Mutating a nanobody against a DUF465 protein

The target was a DUF465 domain-containing protein from Undibacterium, possibly a single domain of the full protein.

Target sequence: MDRIASMLPDLIQDLENFQRVLSELAIEEFELRKIESALEARSAHPANFPDLAKKRAQVSALKEAAAHLHSRLSGRIEQRQRDLFDQMPTFH

The site was a helical surface, where small alanines and a few larger nonpolar residues lay among charged and polar side chains. The binder was a nanobody of 121 residues, with three binding loops (CDR1, CDR2 and CDR3) on a supporting framework.

Starting binder sequence: QVQLQESGGGLVQAGGSLRLSCTYSGQIYKLIGMGWFRQAPGKERETVATISLGSGRTQYADAVKGRFTISRDNAKDTVYLEMNSLKPEDTAVYYCASLLVNRDGVRYENWGQGTQVTVSS

Co-folded model of the target and the binder:
């Protein structure tokens, strides 16, 4: 019980971090999609966006950050489920 | 800021094994990867192995492929370097570093103090 209760602040922090990364990713992805749509429609030139490669790398890196936090959350949730299951009586 | 704690270095005979650990903490929300690097006396620091904390994808320097394994445990905020079949040329100070996404790019930041690995013949 004390171990499970002590994990709650860490889980809250992980969820807050996940929300922060997802919010930042949504903004950057929206901006990138606008640029790519304009290039695809030929209403703008790549020279109008000198930082395009950097923006693509930023979006990719934010996706990696989100994947890291998701992996942490999944691991912590699975450990909590295992701990609770190990405390339960066996049923047949 | 990401803070790093390295451990596991030491003296070992050629053919032996060591496991290095790097525990990270702090502001990890933009932390995307970890790497192990080494610097032998009189030489520049070189990449040994890297891992994506999200996907688990790894990369290795040619000199260590098949002998070293980088791994992660995201629940423990730890990355490991398992070093097998050690050779005298693996002797170096080994550093871990964190890969972060910032406004101005993606780069390794926040280096450990290093842990000495010495392989005797």
């Amino acid at each position: 019980m004390d171990r499970i209760a002590s994990m709650l602040p860490d889980l809250i922090q992980d969820l807050e971090n996940f929300q922060r990364v997802l919010s930042e990713l949504a903004i950057e992805e929206f901006e990138l999609r606008k640029i790519e749509s304009a290039l695809e429609a030929r209403s703008a030139h790549p020279a109008n966006f000198p930082d395009l490669a950097k923006k693509r790398a930023q979006v990719s890196a934010l996706k990696e950050a989100a994947a890291h936090l998701h992996s942490r959350l999944s691991g912590r949730i699975e450990q909590r489920q295992r701990d609770l299951f190990d405390q339960m009586p066996t049923f047949h | 800021q990401v803070q790093l704690q390295e451990s596991g270095g030491g003296l070992v005979q050629a053919g032996g094994s060591l496991r290095l650990s790097c525990t990270y903490s702090g502001q990890i929300y933009k932390l995307i990867g970890m790497g192990w690097f080494r610097q032998a006396p009189g030489k520049e620091r070189e990449t040994v192995a890297t891992i994506s904390l999200g996907s688990g994808r790894t990369q290795y320097a040619d000199a260590v492929k098949g002998r070293f394994t980088i791994s992660r445990d995201n629940a423990k905020d730890t990355v490991y370097l398992e070093m097998n079949s050690l050779k005298p040329e693996d002797t170096a100070v080994y550093y871990c570093a964190s890969l972060l996404v910032n406004r101005d790019g993606v780069r390794y930041e926040n280096w450990g103090q290093g842990t000495q690995v010495t392989v005797s013949s």

Residues are numbered sequentially along each chain, not by an antibody scheme. Every structure and binding outcome here was computed, and none was measured. Each design was made from the best so far, called the reference, and compared with it. The starting binder, which had no reliable predicted pose, was the first reference.

The first design changed binder Tyr29 to Arg in CDR1 and Ser55 to Phe in CDR2. Its predicted interface was worse than that of the reference. The pair added a positive charge and traded a small hydroxyl side chain for a ring, but neither binder could be placed reliably, so no contact explained the result.

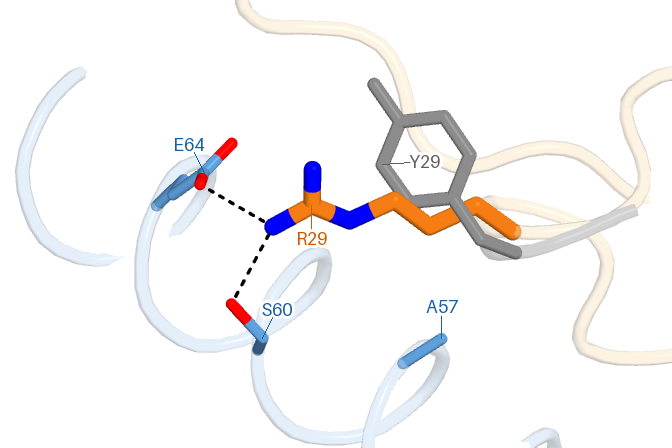
Tyr29 to Arg near target Ala57, Ser60 and Glu64, with the old binder laid onto the new pose; in close-ups the old side chain is gray, the new one orange and target residues blue. Here and below, any dashes link polar atoms that lie close in one sampled model; a bond that most other predictions lack is treated as absent in the text.

When binder Leu31 to Thr in CDR1 and Gly54 to Tyr in CDR2 were modeled together, the complex was destabilized. One side chain became smaller and more polar, while the other position gained a large ring. The pose was still uncertain, and the starting binder remained the reference.

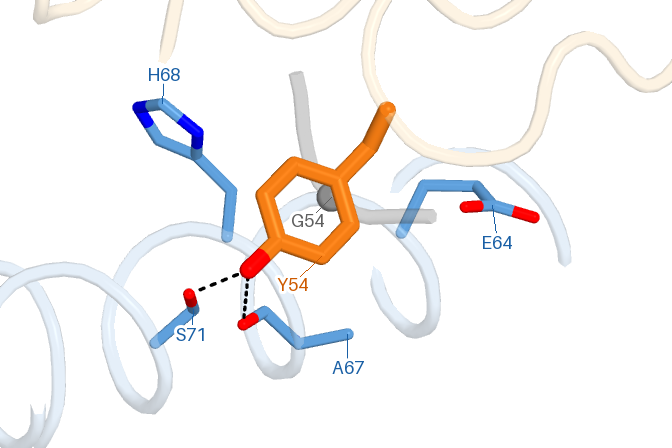
Gly54 to Tyr, with target Glu64, Ala67, His68 and Ser71.

Val106 to Ile, in the binder's CDR3, was predicted to strengthen binding greatly. A credible pose now appeared, with Ile106 resting against target Ala57 and Ala61. Alanines leave shallow nonpolar patches on a helix, and the extra carbon of isoleucine may have helped it reach them. This design became the reference.

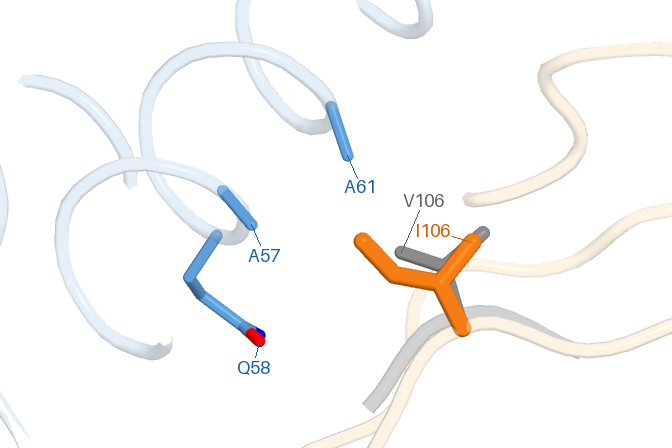
Val106 to Ile, with target Ala57, Gln58 and Ala61.

Introducing Leu99 to Arg, also in CDR3, raised predicted binding. Neither side chain touched the target consistently, so the effect was probably indirect. Binder Val101 gained packing on target Leu62, while binder Ile106 left target Ala57. Hydrogen bonds from binder Ser52 to target Glu64, and from the binder's Asn102 backbone to target Gln58, were also lost. These mixed changes did not clearly explain the gain. Arg99 was carried forward alongside Ile106.

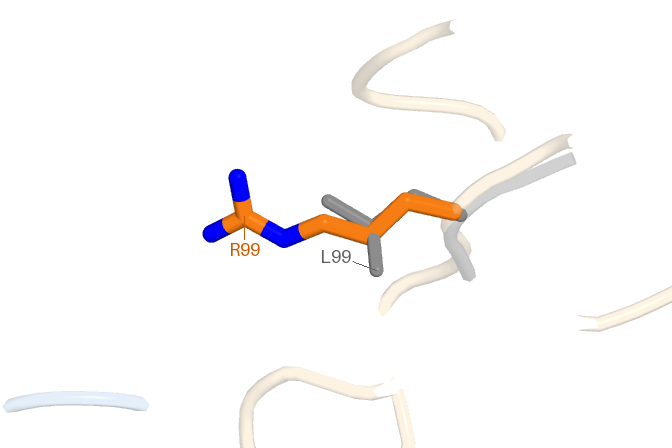
Leu99 to Arg, with no target residue close enough to be drawn.

With binder Leu53 to Lys in CDR2, predicted binding deteriorated sharply. Leucine had packed on target His68, and with lysine there was no dependable pose. A branched hydrocarbon probably suited the histidine ring better than a flexible, charged chain.

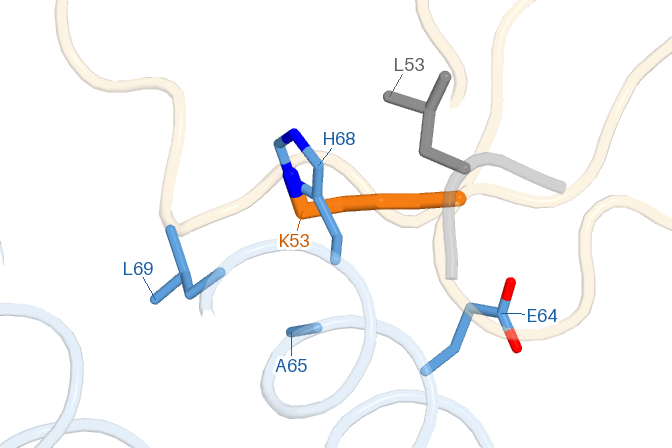
Leu53 to Lys, laid onto the earlier pose, with target Glu64, Ala65, His68 and Leu69.

For binder Gly54 to Ala, the computed interface was far worse than that of the reference. The glycine backbone had formed a hydrogen bond to target Glu64, and adding just a methyl group left the pose unresolved. Glycine fits tight spaces and adopts backbone angles that other residues resist, and either property could have mattered.

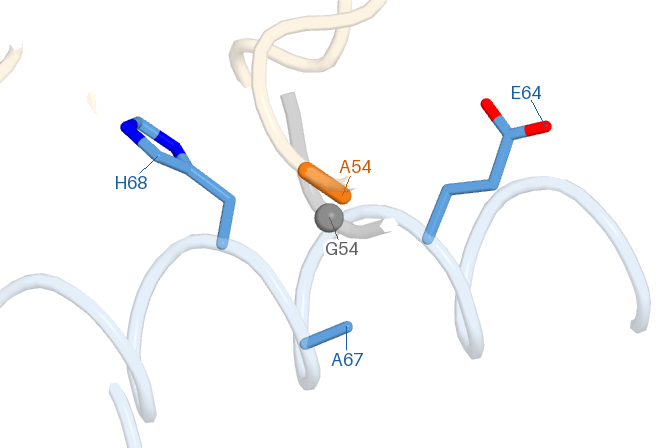
Gly54 to Ala, with target Glu64, Ala67 and His68.

When Gly54 to Phe was modeled in the binder, the complex was strongly destabilized. No reliable pose remained to support the backbone bond to target Glu64. The ring offered much more nonpolar surface than alanine, but this apparently did not compensate for losing glycine.

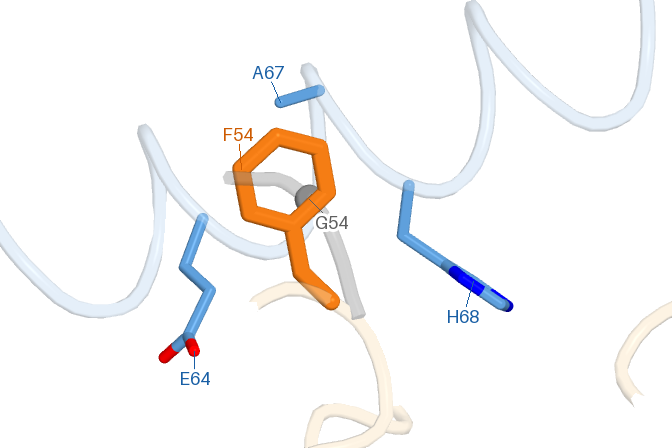
Gly54 to Phe, with target Glu64, Ala67 and His68.

Ile28 to Tyr in the binder's CDR1, paired with Gly54 to Leu, was predicted to weaken binding greatly. Ile28 had lain against target Arg72, and Gly54 had bonded to target Glu64, but the variant could not be placed with confidence. The earlier glycine replacements suggested that Leu54 could account for this, leaving the effect of Tyr28 unknown.

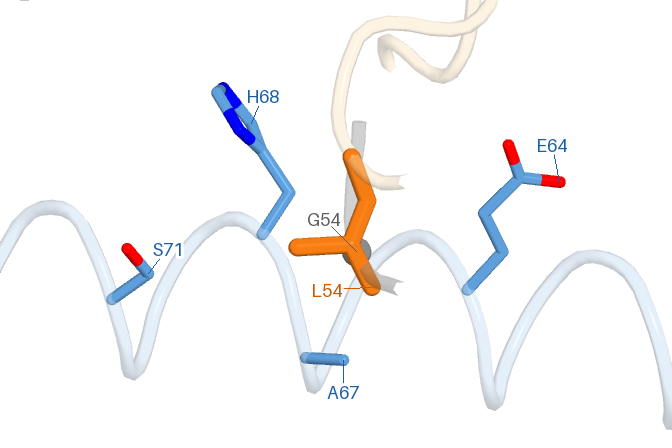
Gly54 to Leu, with target Glu64, Ala67, His68 and Ser71.

Introducing Tyr29 to Arg and Leu31 to Phe into CDR1 lowered predicted binding steeply. Tyr29 had packed on target Asn17 and Arg20, while Leu31 had both packed on target His68 and bonded to it through its backbone. The new pose was indeterminate. Arginine might have been repelled by target Arg20, or phenylalanine might have crowded the histidine; the design did not separate these possibilities.

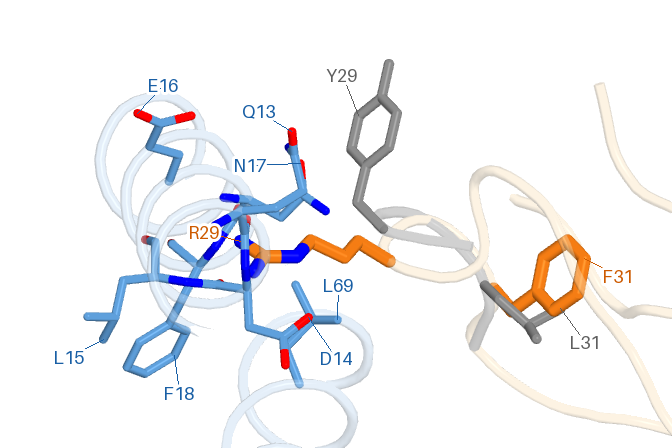
Tyr29 to Arg and Leu31 to Phe, laid onto the earlier pose, with target residues including Asn17, Phe18 and Leu69.

With binder Tyr29 to Phe and Ser52 to His in CDR2, predicted binding fell far below that of the reference. Phe29 kept the contacts with target Asn17 and Arg20 and added Val21. His52 packed on target Glu64, which serine had only grazed. These added contacts did not explain the loss, although a bulky histidine may have fitted poorly beside the glutamate.

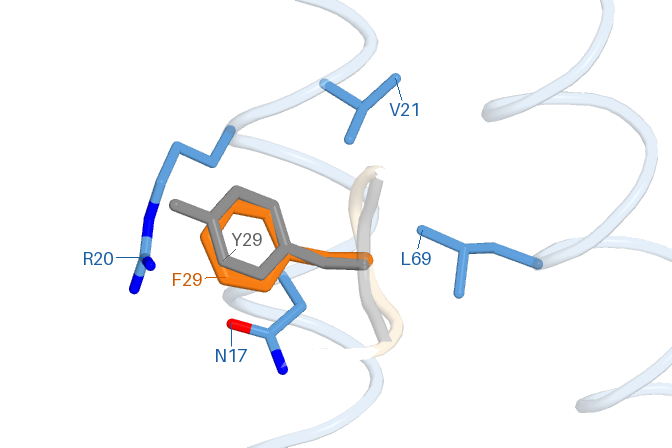
Tyr29 to Phe, with target Asn17, Arg20, Val21 and Leu69.

For Asp104 to Asn in the binder's CDR3, the predicted interface was about equal to that of the reference. Neither residue made a lasting contact with the target, so removing the negative charge seemed to matter little. The mutation was not kept.

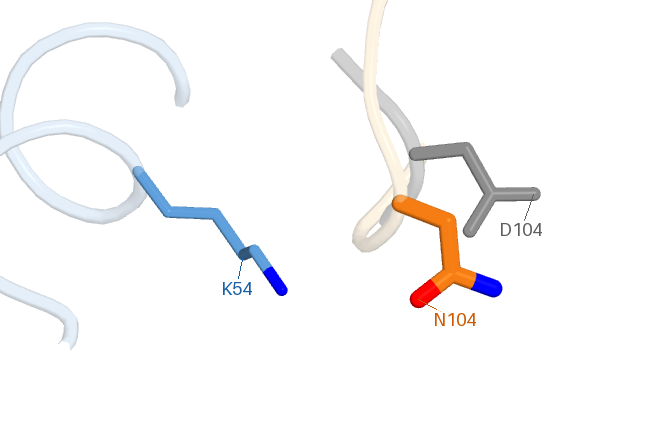
Asp104 to Asn, with target Lys54.

When binder Val101 to Ile was modeled, the stability of the complex was essentially unaffected. Both side chains packed on target Ala61 and Leu62, and binder Ile106 regained contact with target Ala61. The patch seemed to accept either branched hydrocarbon, and valine was retained.

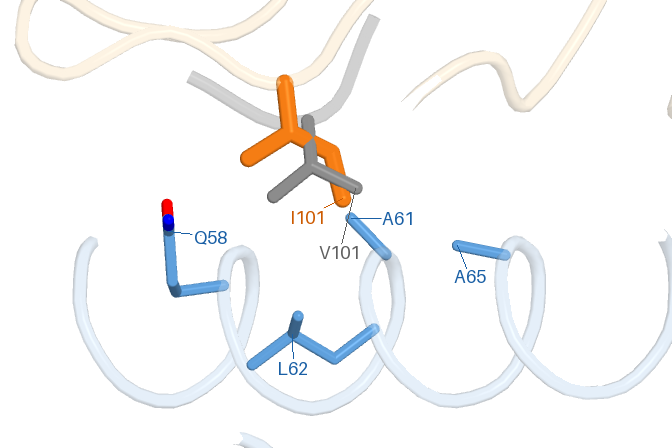
Val101 to Ile, with target Gln58, Ala61, Leu62 and Ala65.

Lys30 to Asn in CDR1, together with Leu53 to Asp in CDR2, was predicted to weaken binding severely. Lys30 had formed a salt bridge with target Glu24, which neutral asparagine could not reproduce. Aspartate put a charge where leucine had covered target His68, as lysine had earlier. No trustworthy pose remained, and either mutation could have been responsible.

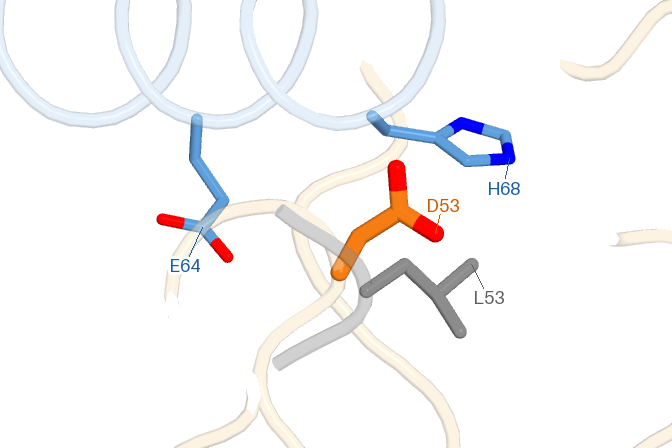
Leu53 to Asp, laid onto the earlier pose, with target Glu64 and His68.

Introducing Ile28 to Leu and Ile32 to Asn into CDR1 greatly lowered predicted binding. Leu28 still met target Arg72, and Asn32 still met target Ala61, Glu64 and Ala65. However, the pose shifted, and binder Ala75 in the framework lost contact with target Arg76. A polar amide probably suited the alanine patch poorly, though the changed shape at binder position 28 could also have contributed.

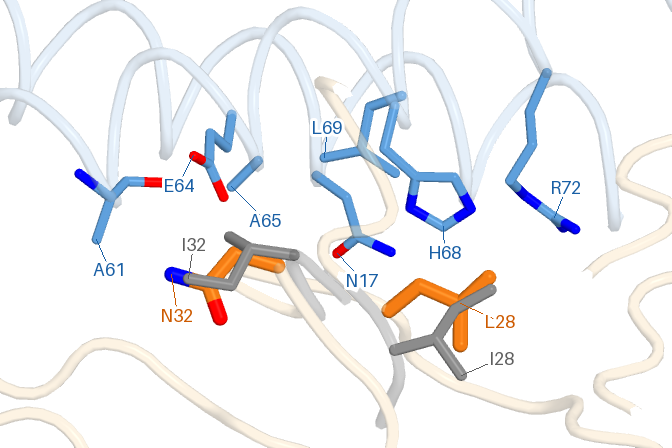
Ile32 to Asn and Ile28 to Leu, with target residues including Ala61, Glu64, Ala65 and Arg72.

With binder Tyr29 to Ile and Ser52 to Thr, predicted binding improved over the reference. Ile29 added target Val21 to the contacts with Asn17 and Arg20. Thr52 packed on target Glu64 and formed a hydrogen bond to it, plausibly because threonine offers a methyl group as well as a hydroxyl. Elsewhere, binder Lys30 gained packing on target Leu62, and binder Ala75 left target Arg76. Phe29 had also reached target Val21, so that contact was no guarantee of improvement. Neither mutation could be credited alone, and both entered the new reference.

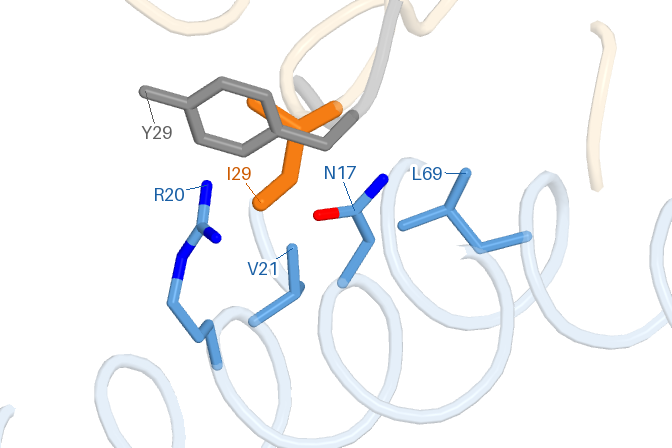
Tyr29 to Ile, with target Asn17, Arg20, Val21 and Leu69.

For binder Ile28 to Ala with Val101 to Thr, the computed interface was worse than that of the reference. Ala28 no longer reached target Arg72 and only brushed His68 and Leu69. Thr101 kept target Ala61 but lost Leu62. Binder Lys30 also lost target Leu62, while binder Tyr24 gained packing on target His68. Shortening one side chain and making the other polar probably reduced useful nonpolar packing.

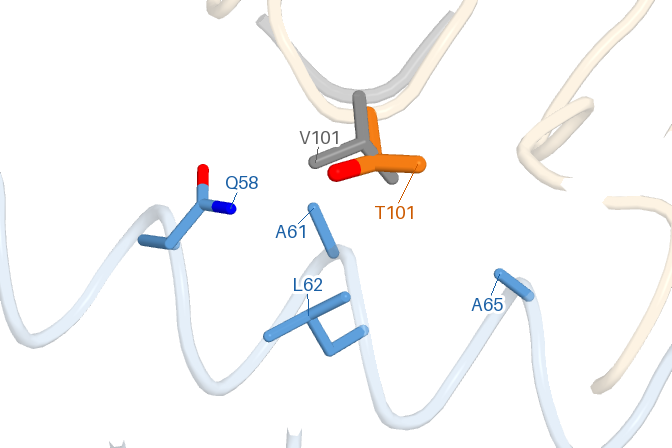
Val101 to Thr, with target Gln58, Ala61, Leu62 and Ala65.

When binder Ile32 to Ser and Leu53 to Lys were modeled together, the complex was heavily destabilized. Ile32 had covered target Ala61, Glu64 and Ala65, and Leu53 had covered target His68. With both nonpolar side chains gone, no convincing pose emerged. Lys53 alone had been as disruptive in an earlier reference, so the cost of Ser32 could not be judged.

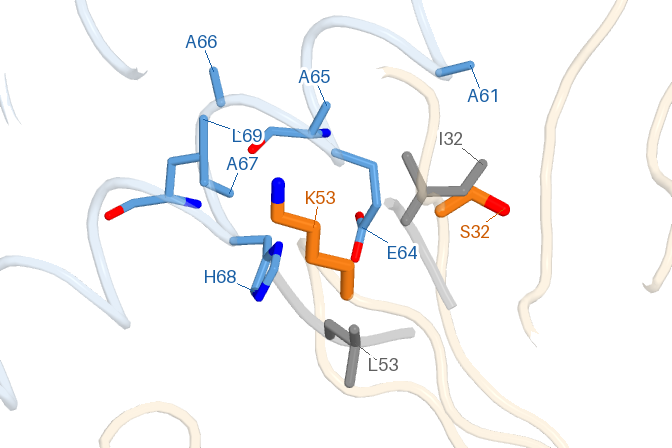
Ile32 to Ser and Leu53 to Lys, laid onto the earlier pose, with target residues including Ala61, Glu64, Ala65 and His68.

Arg103 to Phe, in the binder's CDR3, was predicted to leave binding about as it was. A backbone hydrogen bond to target Lys54 gave way to packing on target Gln58. The two interactions may have been of similar value, and arginine was retained.

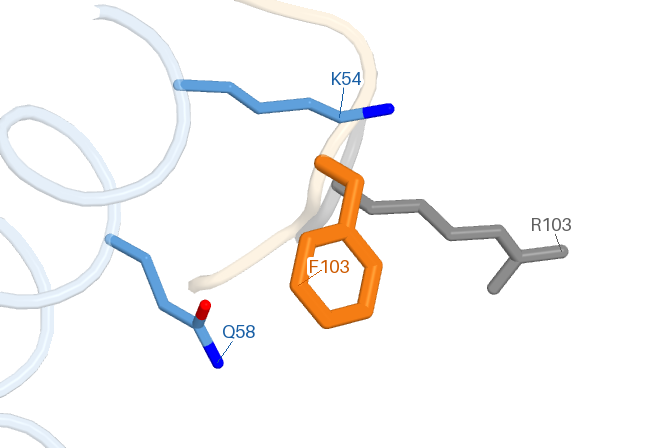
Arg103 to Phe, with target Lys54 and Gln58.

The best design overall combined Tyr29 to Ile, Ser52 to Thr, Leu99 to Arg and Val106 to Ile. Its predicted binding was far better than that of the starting binder, although its modeled interface was only moderately certain.

Final binder sequence: QVQLQESGGGLVQAGGSLRLSCTYSGQIIKLIGMGWFRQAPGKERETVATITLGSGRTQYADAVKGRFTISRDNAKDTVYLEMNSLKPEDTAVYYCASRLVNRDGIRYENWGQGTQVTVSS

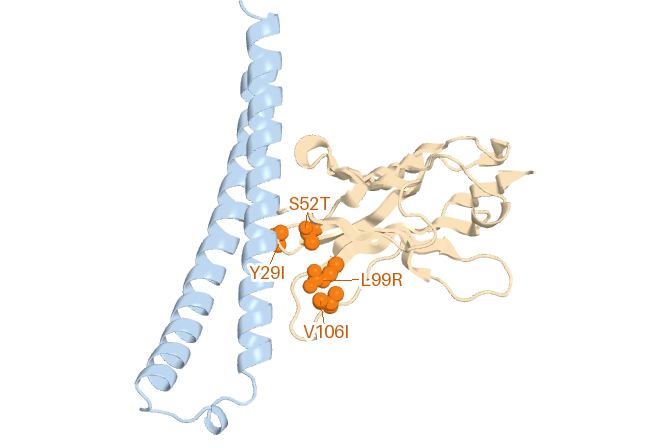
The whole final complex, with the target pale blue, the binder pale orange and side chains that differ from the start as orange spheres.

On this target, the predictions favored aliphatic side chains laid against the helices. In the binder, these were Ile28 on target Arg72, Ile29 on target Asn17, Arg20 and Val21, Ile32 on target Ala61, Glu64 and Ala65, and Leu31 and Leu53 on target His68. Valine or isoleucine served at binder position 101, against target Ala61 and Leu62. Binder Arg99 and Ile106 were also favored, though neither made a steady contact in the final model.

Polar contacts completed the predicted interface. Target Glu64 took hydrogen bonds from binder Thr52, the Gly54 backbone and Ser55, and target Glu24 paired with binder Lys30. In the framework, which was never mutated, binder Asn74 bonded to target Ser71 and binder Asp77 formed a salt bridge with target Arg72.

The predictions argued most clearly against replacing binder Gly54 or placing a charge at binder position 53. From paired mutations only, they also disfavored polar residues at binder positions 32 and 101, arginine at 29, histidine at 52, and replacing Ile28, Lys30 or Leu31. Binder positions 103 and 104 tolerated the changes tried, but offered no predicted gain.